Q: The target is a nucleotidyltransferase domain-containing protein from Candidatus Bathyarchaeota archaeon.

Target sequence: MIEDKLSDAISKLAGKVGLRVNSIVLFGSRGKAEELPWSDVDLLIISEGFSNMKRWDRVRLVLENWDYEKPVEPVCLAPNEVSETNPFIWEVCREGVAVMDDGTFNALRTKCLKYLDENGFQRIKYGYVKRR

Starting minibinder sequence: MKTEFYFPFGTSAKEIAEALKSQGYDVETENVPDVDVKGQKEVLLSSFSPELKKRVKTIEAKEEEGVIIIIE

A: All the structures and outcomes here are computed predictions, and none has been checked by experiment.

Q: The first trial changes Glu15 to Ile in the binder's first helix. What happens?

A: The substitution is expected to hurt. Ile15 lies against target Tyr126, as the glutamate does, but binder Glu18 loses its hydrogen bond to that tyrosine, and binder Phe7 loses contact with target Ile124. The branched hydrophobic side chain may disturb how its neighbours sit. The starting design remains the running best.

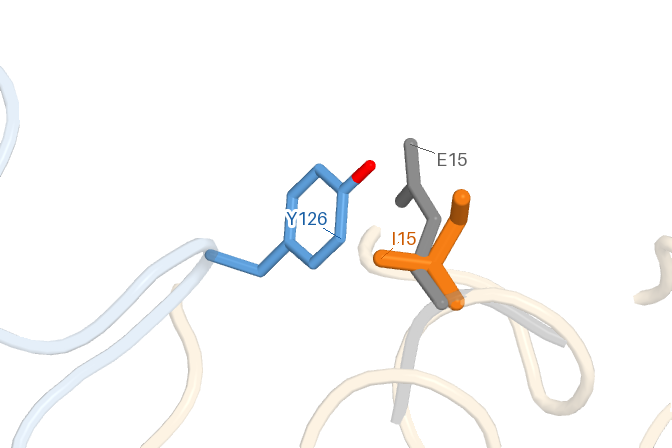
Binder Glu15 to Ile beside target Tyr126, with the old side chain in gray, the new one in orange and the target residue in blue. Throughout, dashed lines are the polar contacts of just the one model drawn; the description keeps to bonds found in a majority of the models.

Q: What about Glu65 to Gly, in the binder's third strand?

A: This is predicted to be strongly deleterious. Glu65 rests against target Asn86 and forms a backbone hydrogen bond with target Phe88, whereas glycine keeps no lasting contact. Next door, binder Glu64 loses its salt bridge with target Arg55 and its backbone hydrogen bond to Asn86. Glycine's flexibility probably loosens the whole segment, and Glu65 stays.

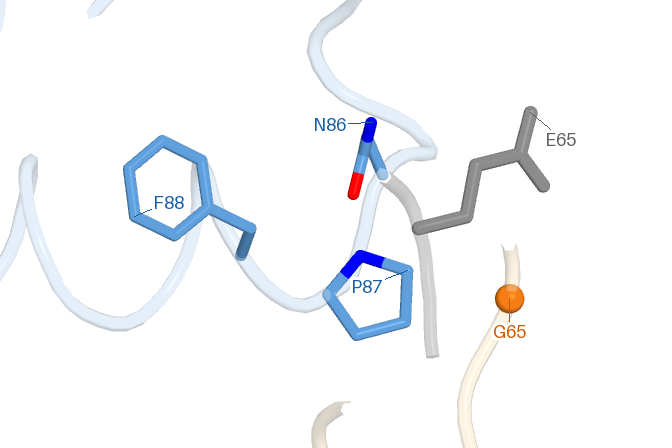
Binder Glu65 to Gly, with target Asn86, Pro87 and Phe88.

Q: How does Tyr6 to Arg fare, in the binder's first strand?

A: It outperforms the starting design in silico and becomes the running best. Arginine keeps the backbone hydrogen bond with target Tyr128 and the contacts with target Trp90 and Phe121, though not with Pro87. A long, positively charged side chain can sit favorably against aromatic rings, which may explain the gain.

Nearby, binder Glu4 now reaches target Phe121, and binder Pro8 trades target Glu91 for Pro87 and Phe88. Binder Phe7 and Glu65 come away from target Ile124 and Asn86, respectively.

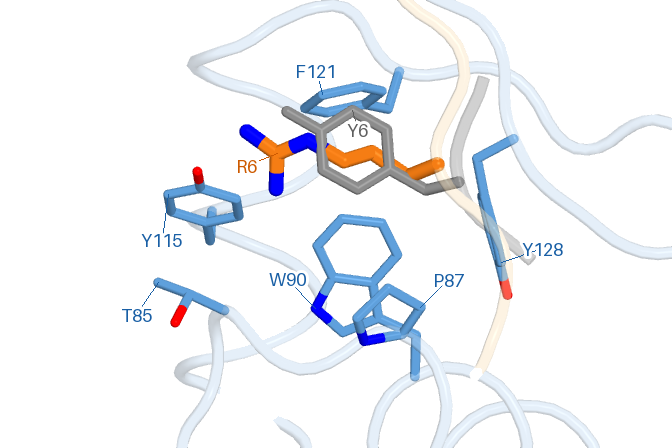
Binder Tyr6 to Arg among target residues including Pro87, Trp90, Phe121 and Tyr128.

Q: With Arg6 carried forward, what does Lys2 to Arg do near the binder's N terminus?

A: It is predicted to be neutral. Both residues form a backbone hydrogen bond with target Arg132, a link that needs no particular side chain. The new arginine also leans against Arg132, to no evident benefit, so Lys2 stays.

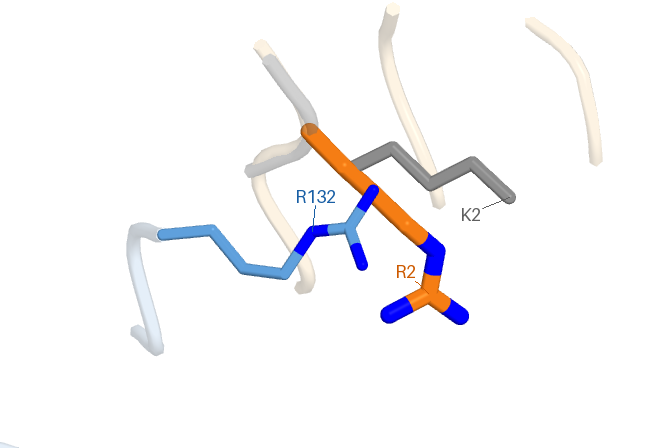
Binder Lys2 to Arg beside target Arg132.

Q: And Phe9 to Trp, in the loop after the binder's first strand?

A: That is expected to neither help nor hurt. In the model of the running best, Phe9 has no consistent contact with the target, and the larger tryptophan ring finds none either. Phe9 is kept.

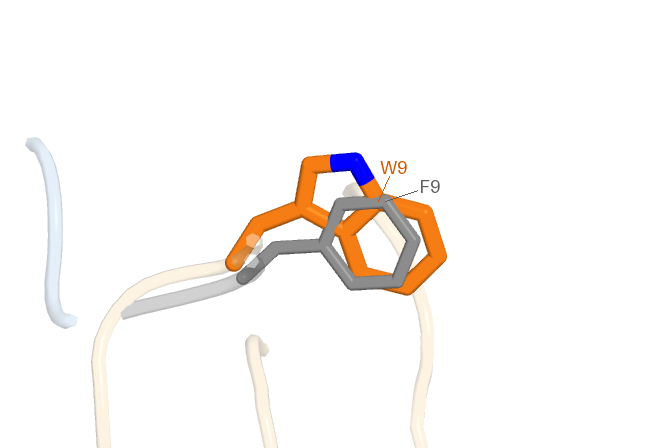
Binder Phe9 to Trp, with no target residue near enough to be drawn.

Q: Back at binder position 6, how does Arg6 to Lys compare?

A: The two perform about equally in silico. Lysine preserves the backbone bond with target Tyr128 and the contacts with target Trp90 and Phe121, and it also touches Pro87. This fits the idea that the aromatic patch suits a long, positive side chain of either kind. The running best keeps Arg6.

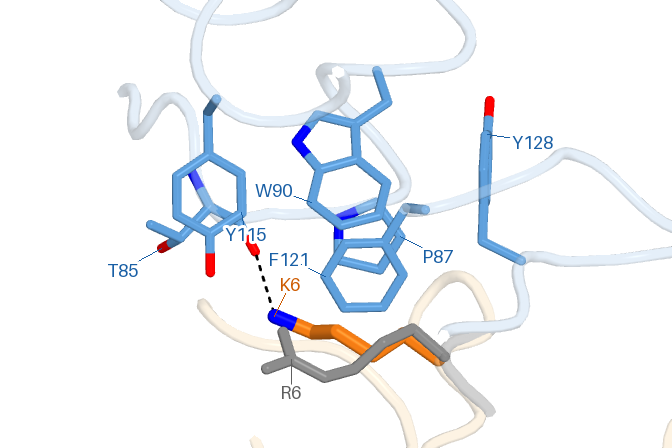
Binder Arg6 to Lys among target residues including Pro87, Trp90, Phe121 and Tyr128.

Q: What comes of Glu65 to Asn in the binder's third strand?

A: The substitution is predicted to be neutral, so Glu65 stays. In this version of the complex, Glu65 only grazes target Pro87, and asparagine does the same. With so little contact at stake, the shorter, uncharged side chain seems to cost nothing.

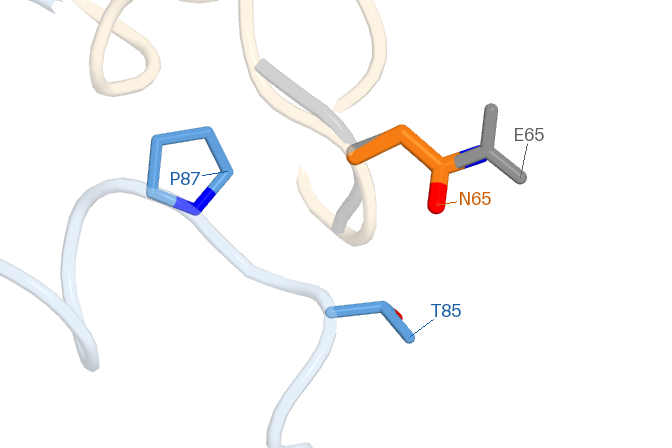
Binder Glu65 to Asn near target Thr85 and Pro87.

Q: What does Phe7 to Glu do in the binder's first strand?

A: The variant is expected to be a much weaker binder and is not kept. Phe7 lies against target Tyr126 and Gly127. With glutamate there, the binder cannot be placed reliably on the target, so its new contacts are unknown. A likely reading is that a charged group cannot replace an aromatic ring on this surface.

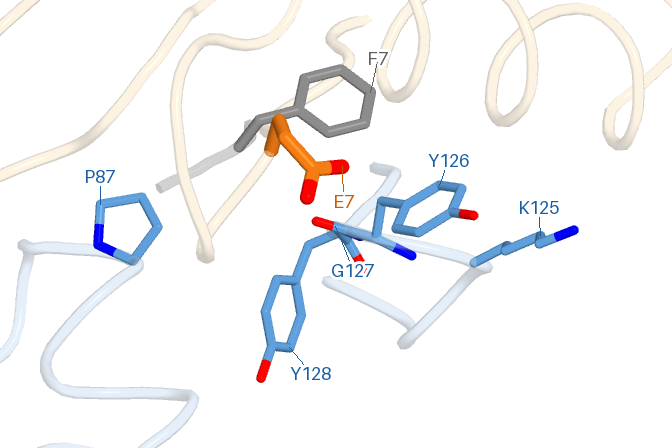
Binder Phe7 to Glu, with the variant laid onto the earlier design's pose, near target Pro87, Lys125, Tyr126, Gly127 and Tyr128.

Q: How about Glu64 to Tyr, in the loop before the binder's third strand?

A: This is predicted to be beneficial, and it becomes the running best. The backbone hydrogen bond to target Asn86 survives, while the ring adds contacts with target Arg55, Val75 and Leu77. Tyrosine appears to cover a largely hydrophobic patch that glutamate leaves unused.

Binder Arg6 also gains a hydrogen bond to the backbone of target Thr85 and a contact with Pro87. Binder Pro8 trades target Pro87 for Glu91, and binder Glu18 loses its hydrogen bond to target Tyr126.

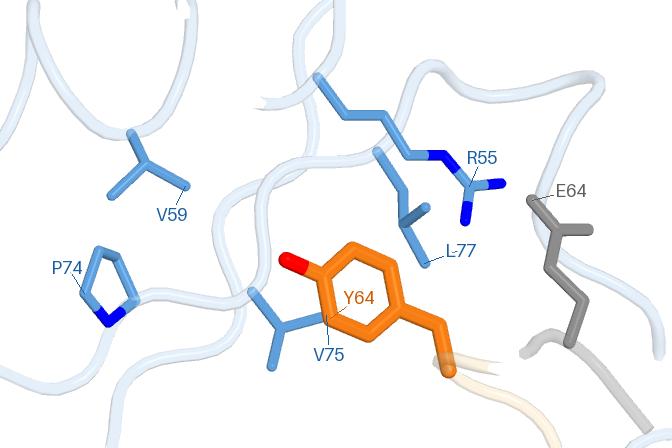
Binder Glu64 to Tyr, with the old binder laid onto the new pose, near target Arg55, Val59, Pro74, Val75 and Leu77.

Q: The binder now carries Arg6 and Tyr64. What happens with Phe9 to Leu?

A: It underperforms the running best in silico. Phe9 now touches target Phe88, and leucine fails to hold that contact. Binder Tyr64 trades target Arg55 for Glu81, and binder Pro8 trades target Glu91 for Pro87. At target Tyr126, binder Glu18 regains its hydrogen bond while binder Ala19 loses contact. Losing the ring-to-ring interaction may be what costs most, and Phe9 stays.

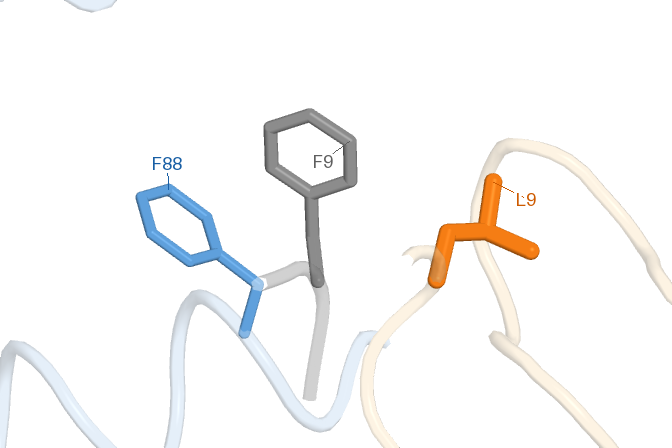
Binder Phe9 to Leu beside target Phe88.

Q: And Phe9 to Tyr at the same position?

A: The predicted effect is neutral. Tyrosine meets target Phe88 as phenylalanine does, and its hydroxyl brings no apparent advantage. The running best is unchanged.

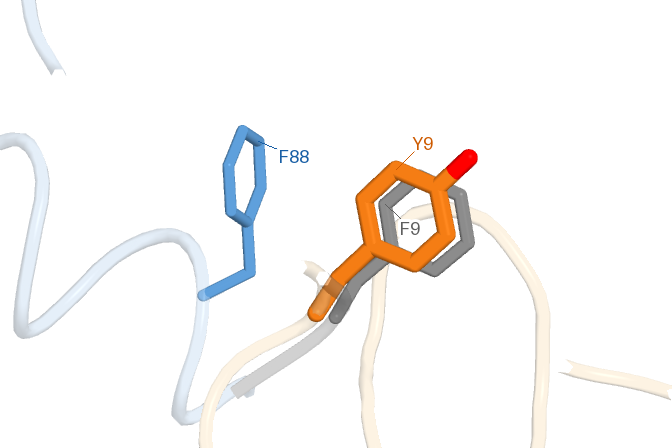
Binder Phe9 to Tyr beside target Phe88.

Q: What about Phe9 to Val?

A: Valine is expected to hurt and is not adopted. It still touches target Phe88, but binder Tyr64 comes away from target Val75 and Leu77, and binder Pro8 again trades target Glu91 for Pro87. Taken together, the position 9 trials suggest that an aromatic ring helps seat the surrounding interface in a way these smaller aliphatic side chains do not.

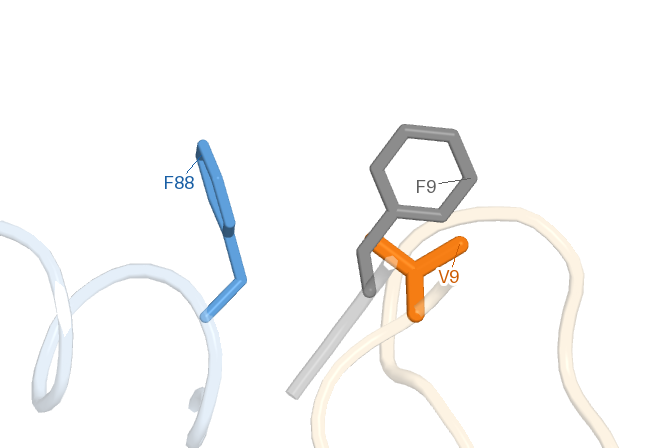
Binder Phe9 to Val beside target Phe88.

Q: How does Pro8 to Ile turn out, in the binder's first strand?

A: It is predicted to be strongly deleterious. Isoleucine keeps proline's contacts with target Phe88 and Glu91, adds Pro87, Tyr126 and Gly127, and forms a backbone hydrogen bond with Tyr126. However, binder Arg6 loses target Trp90, binder Phe7 loses target Gly127, and binder Ala19 loses target Tyr126. Proline's rigid ring may hold the strand in a shape that serves these other residues, which would outweigh the local gains. Pro8 stays.

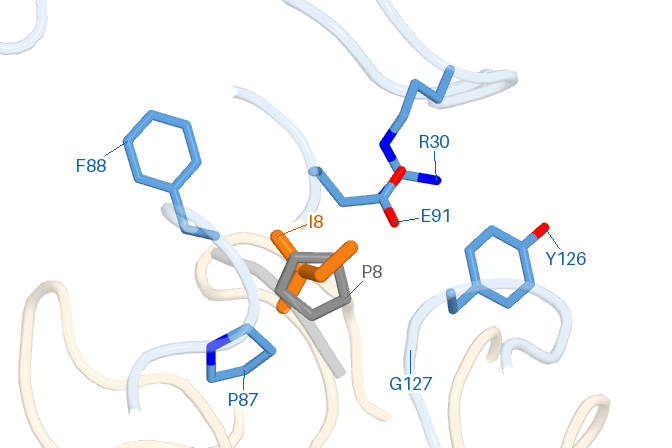
Binder Pro8 to Ile among target residues including Pro87, Phe88, Glu91, Tyr126 and Gly127.

Q: What is the effect of Gln23 to Arg in the binder's first helix?

A: The variant is expected to bind about as well as the running best, which keeps Gln23. Both side chains touch target Ile124. Arginine gives up the hydrogen bond to target Arg131 and puts a like charge beside it, while binder Ala19 loses target Tyr126. The contacts don't explain why this costs so little.

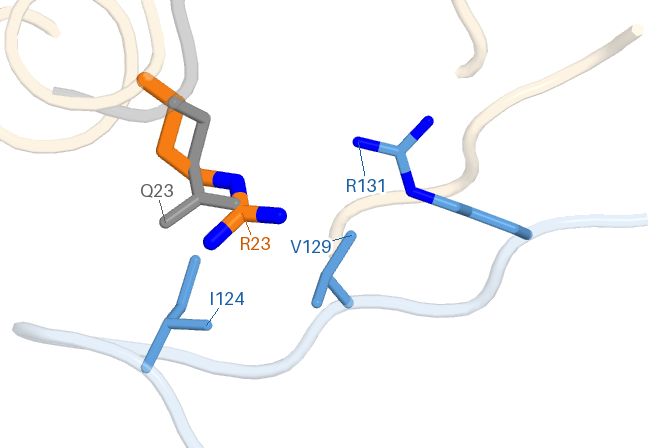
Binder Gln23 to Arg, with target Ile124, Val129 and Arg131.

Q: And Glu4 to Tyr, in the binder's first strand?

A: This variant is expected to be a weaker binder. Glu4 touches target Phe121, pairs its backbone with target Lys130 and forms a salt bridge with target Arg132. Tyrosine cannot make that bridge, and the binder shifts: Tyr4 lies against target Trp90 and Phe121 and pairs with Tyr128, the place Arg6 holds in the running best.

Binder Lys2 moves its backbone bond from target Arg132 to Lys130, binder Phe5 leaves target Val129 and meets Tyr126, and binder Met1 reaches Val129. Arg6 loses its bond to target Thr85. The strand seems to slip by two residues, perhaps because the aromatic patch attracts the new ring. Glu4 is kept.

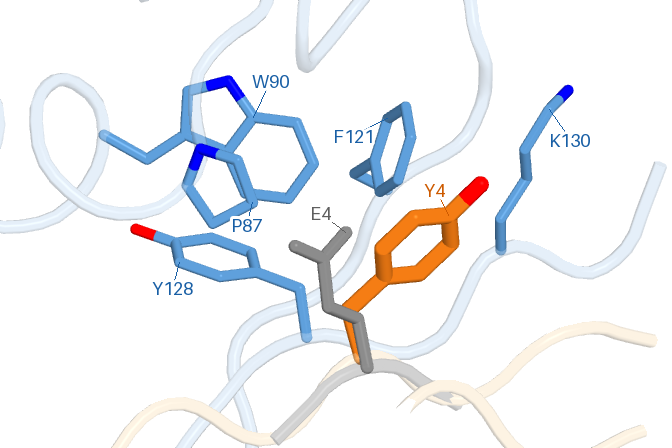
Binder Glu4 to Tyr, with the old binder laid onto the new pose, near target Pro87, Trp90, Phe121, Tyr128 and Lys130.

Q: What does Met1 to Glu do at the start of the binder?

A: It is predicted to be neutral, and Met1 stays. Either residue only brushes target Arg132, so the opposite charge appears to bring little. Binder Tyr64 loses contact with target Leu77 without a clear penalty.

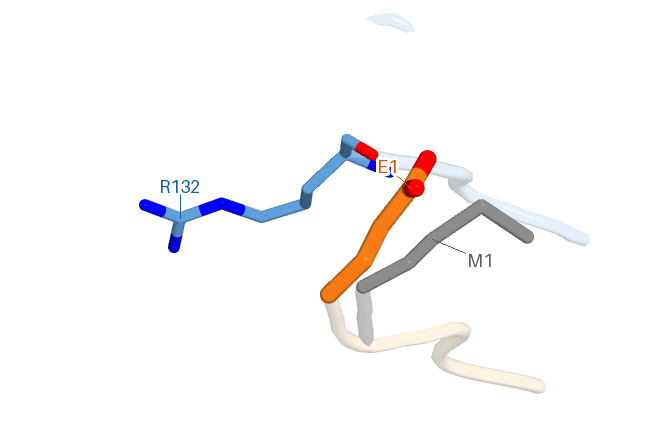
Binder Met1 to Glu near target Arg132.

Q: How does Glu65 to Asp fare in the binder's third strand?

A: It underperforms in silico, so Glu65 remains. Aspartate has the same charge on a shorter side chain, and it keeps the contact with target Asn86 and the backbone bond with target Phe88. Binder Tyr64 loses target Leu77, but that also happens in the neutral Met1 to Glu trial, so the contacts leave this result unexplained.

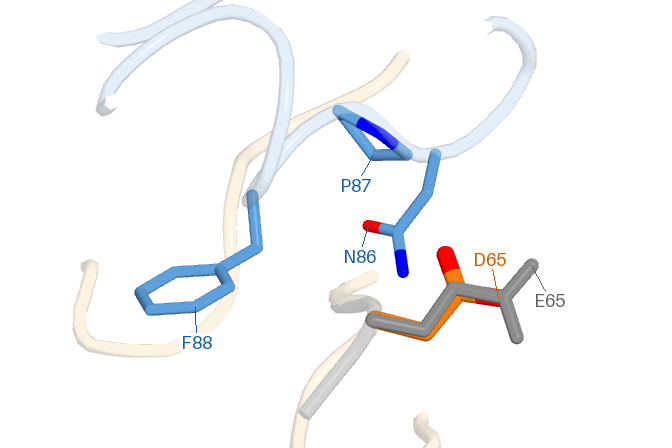
Binder Glu65 to Asp, with target Asn86, Pro87 and Phe88.

Q: Which design is best overall?

A: It is the one carrying Tyr6 to Arg and Glu64 to Tyr. It is expected to be a stronger binder than the starting design, and its interface is modelled with confidence.

Final sequence: MKTEFRFPFGTSAKEIAEALKSQGYDVETENVPDVDVKGQKEVLLSSFSPELKKRVKTIEAKEYEGVIIIIE

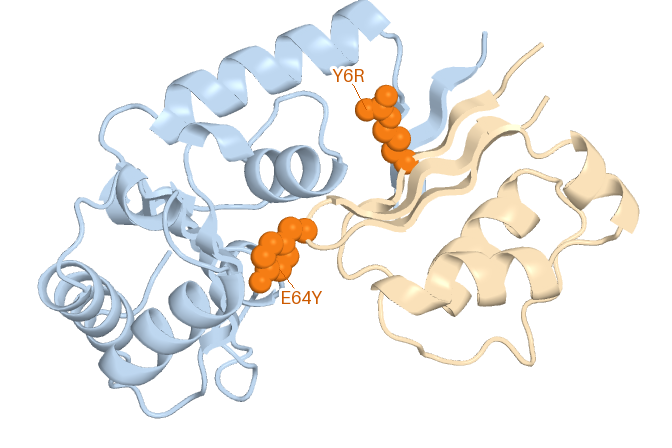
The whole final complex, with the target in pale blue, the binder in pale orange and the substituted side chains, Arg6 and Tyr64, as orange spheres.

Q: What does this target want from a binder?

A: The predictions favor a strand that pairs its backbone with the target's, joining binder positions 2, 4 and 6 to target Arg132, Lys130 and Tyr128. Along it, they favor glutamate at 4 for the salt bridge with target Arg132, and a long, positive side chain at 6 against target Trp90 and Phe121. Next come phenylalanine at 7 against target Tyr126 and Gly127, proline at 8, and phenylalanine or tyrosine at 9 against target Phe88.

Beyond the strand, they favor tyrosine at binder position 64 over target Arg55, Val75 and Leu77, glutamate at 65 beside target Asn86 and Phe88, and glutamate at 15 by target Tyr126. Asparagine at 65 is tolerated in the design that still has Glu64, and positions 1, 2 and 23 accept the substitutions tried.

In the binder, the predictions weigh most heavily against glutamate at 7, isoleucine at 8 and glycine at 65. They also disfavor tyrosine at 4, leucine or valine at 9, isoleucine at 15 and aspartate at 65.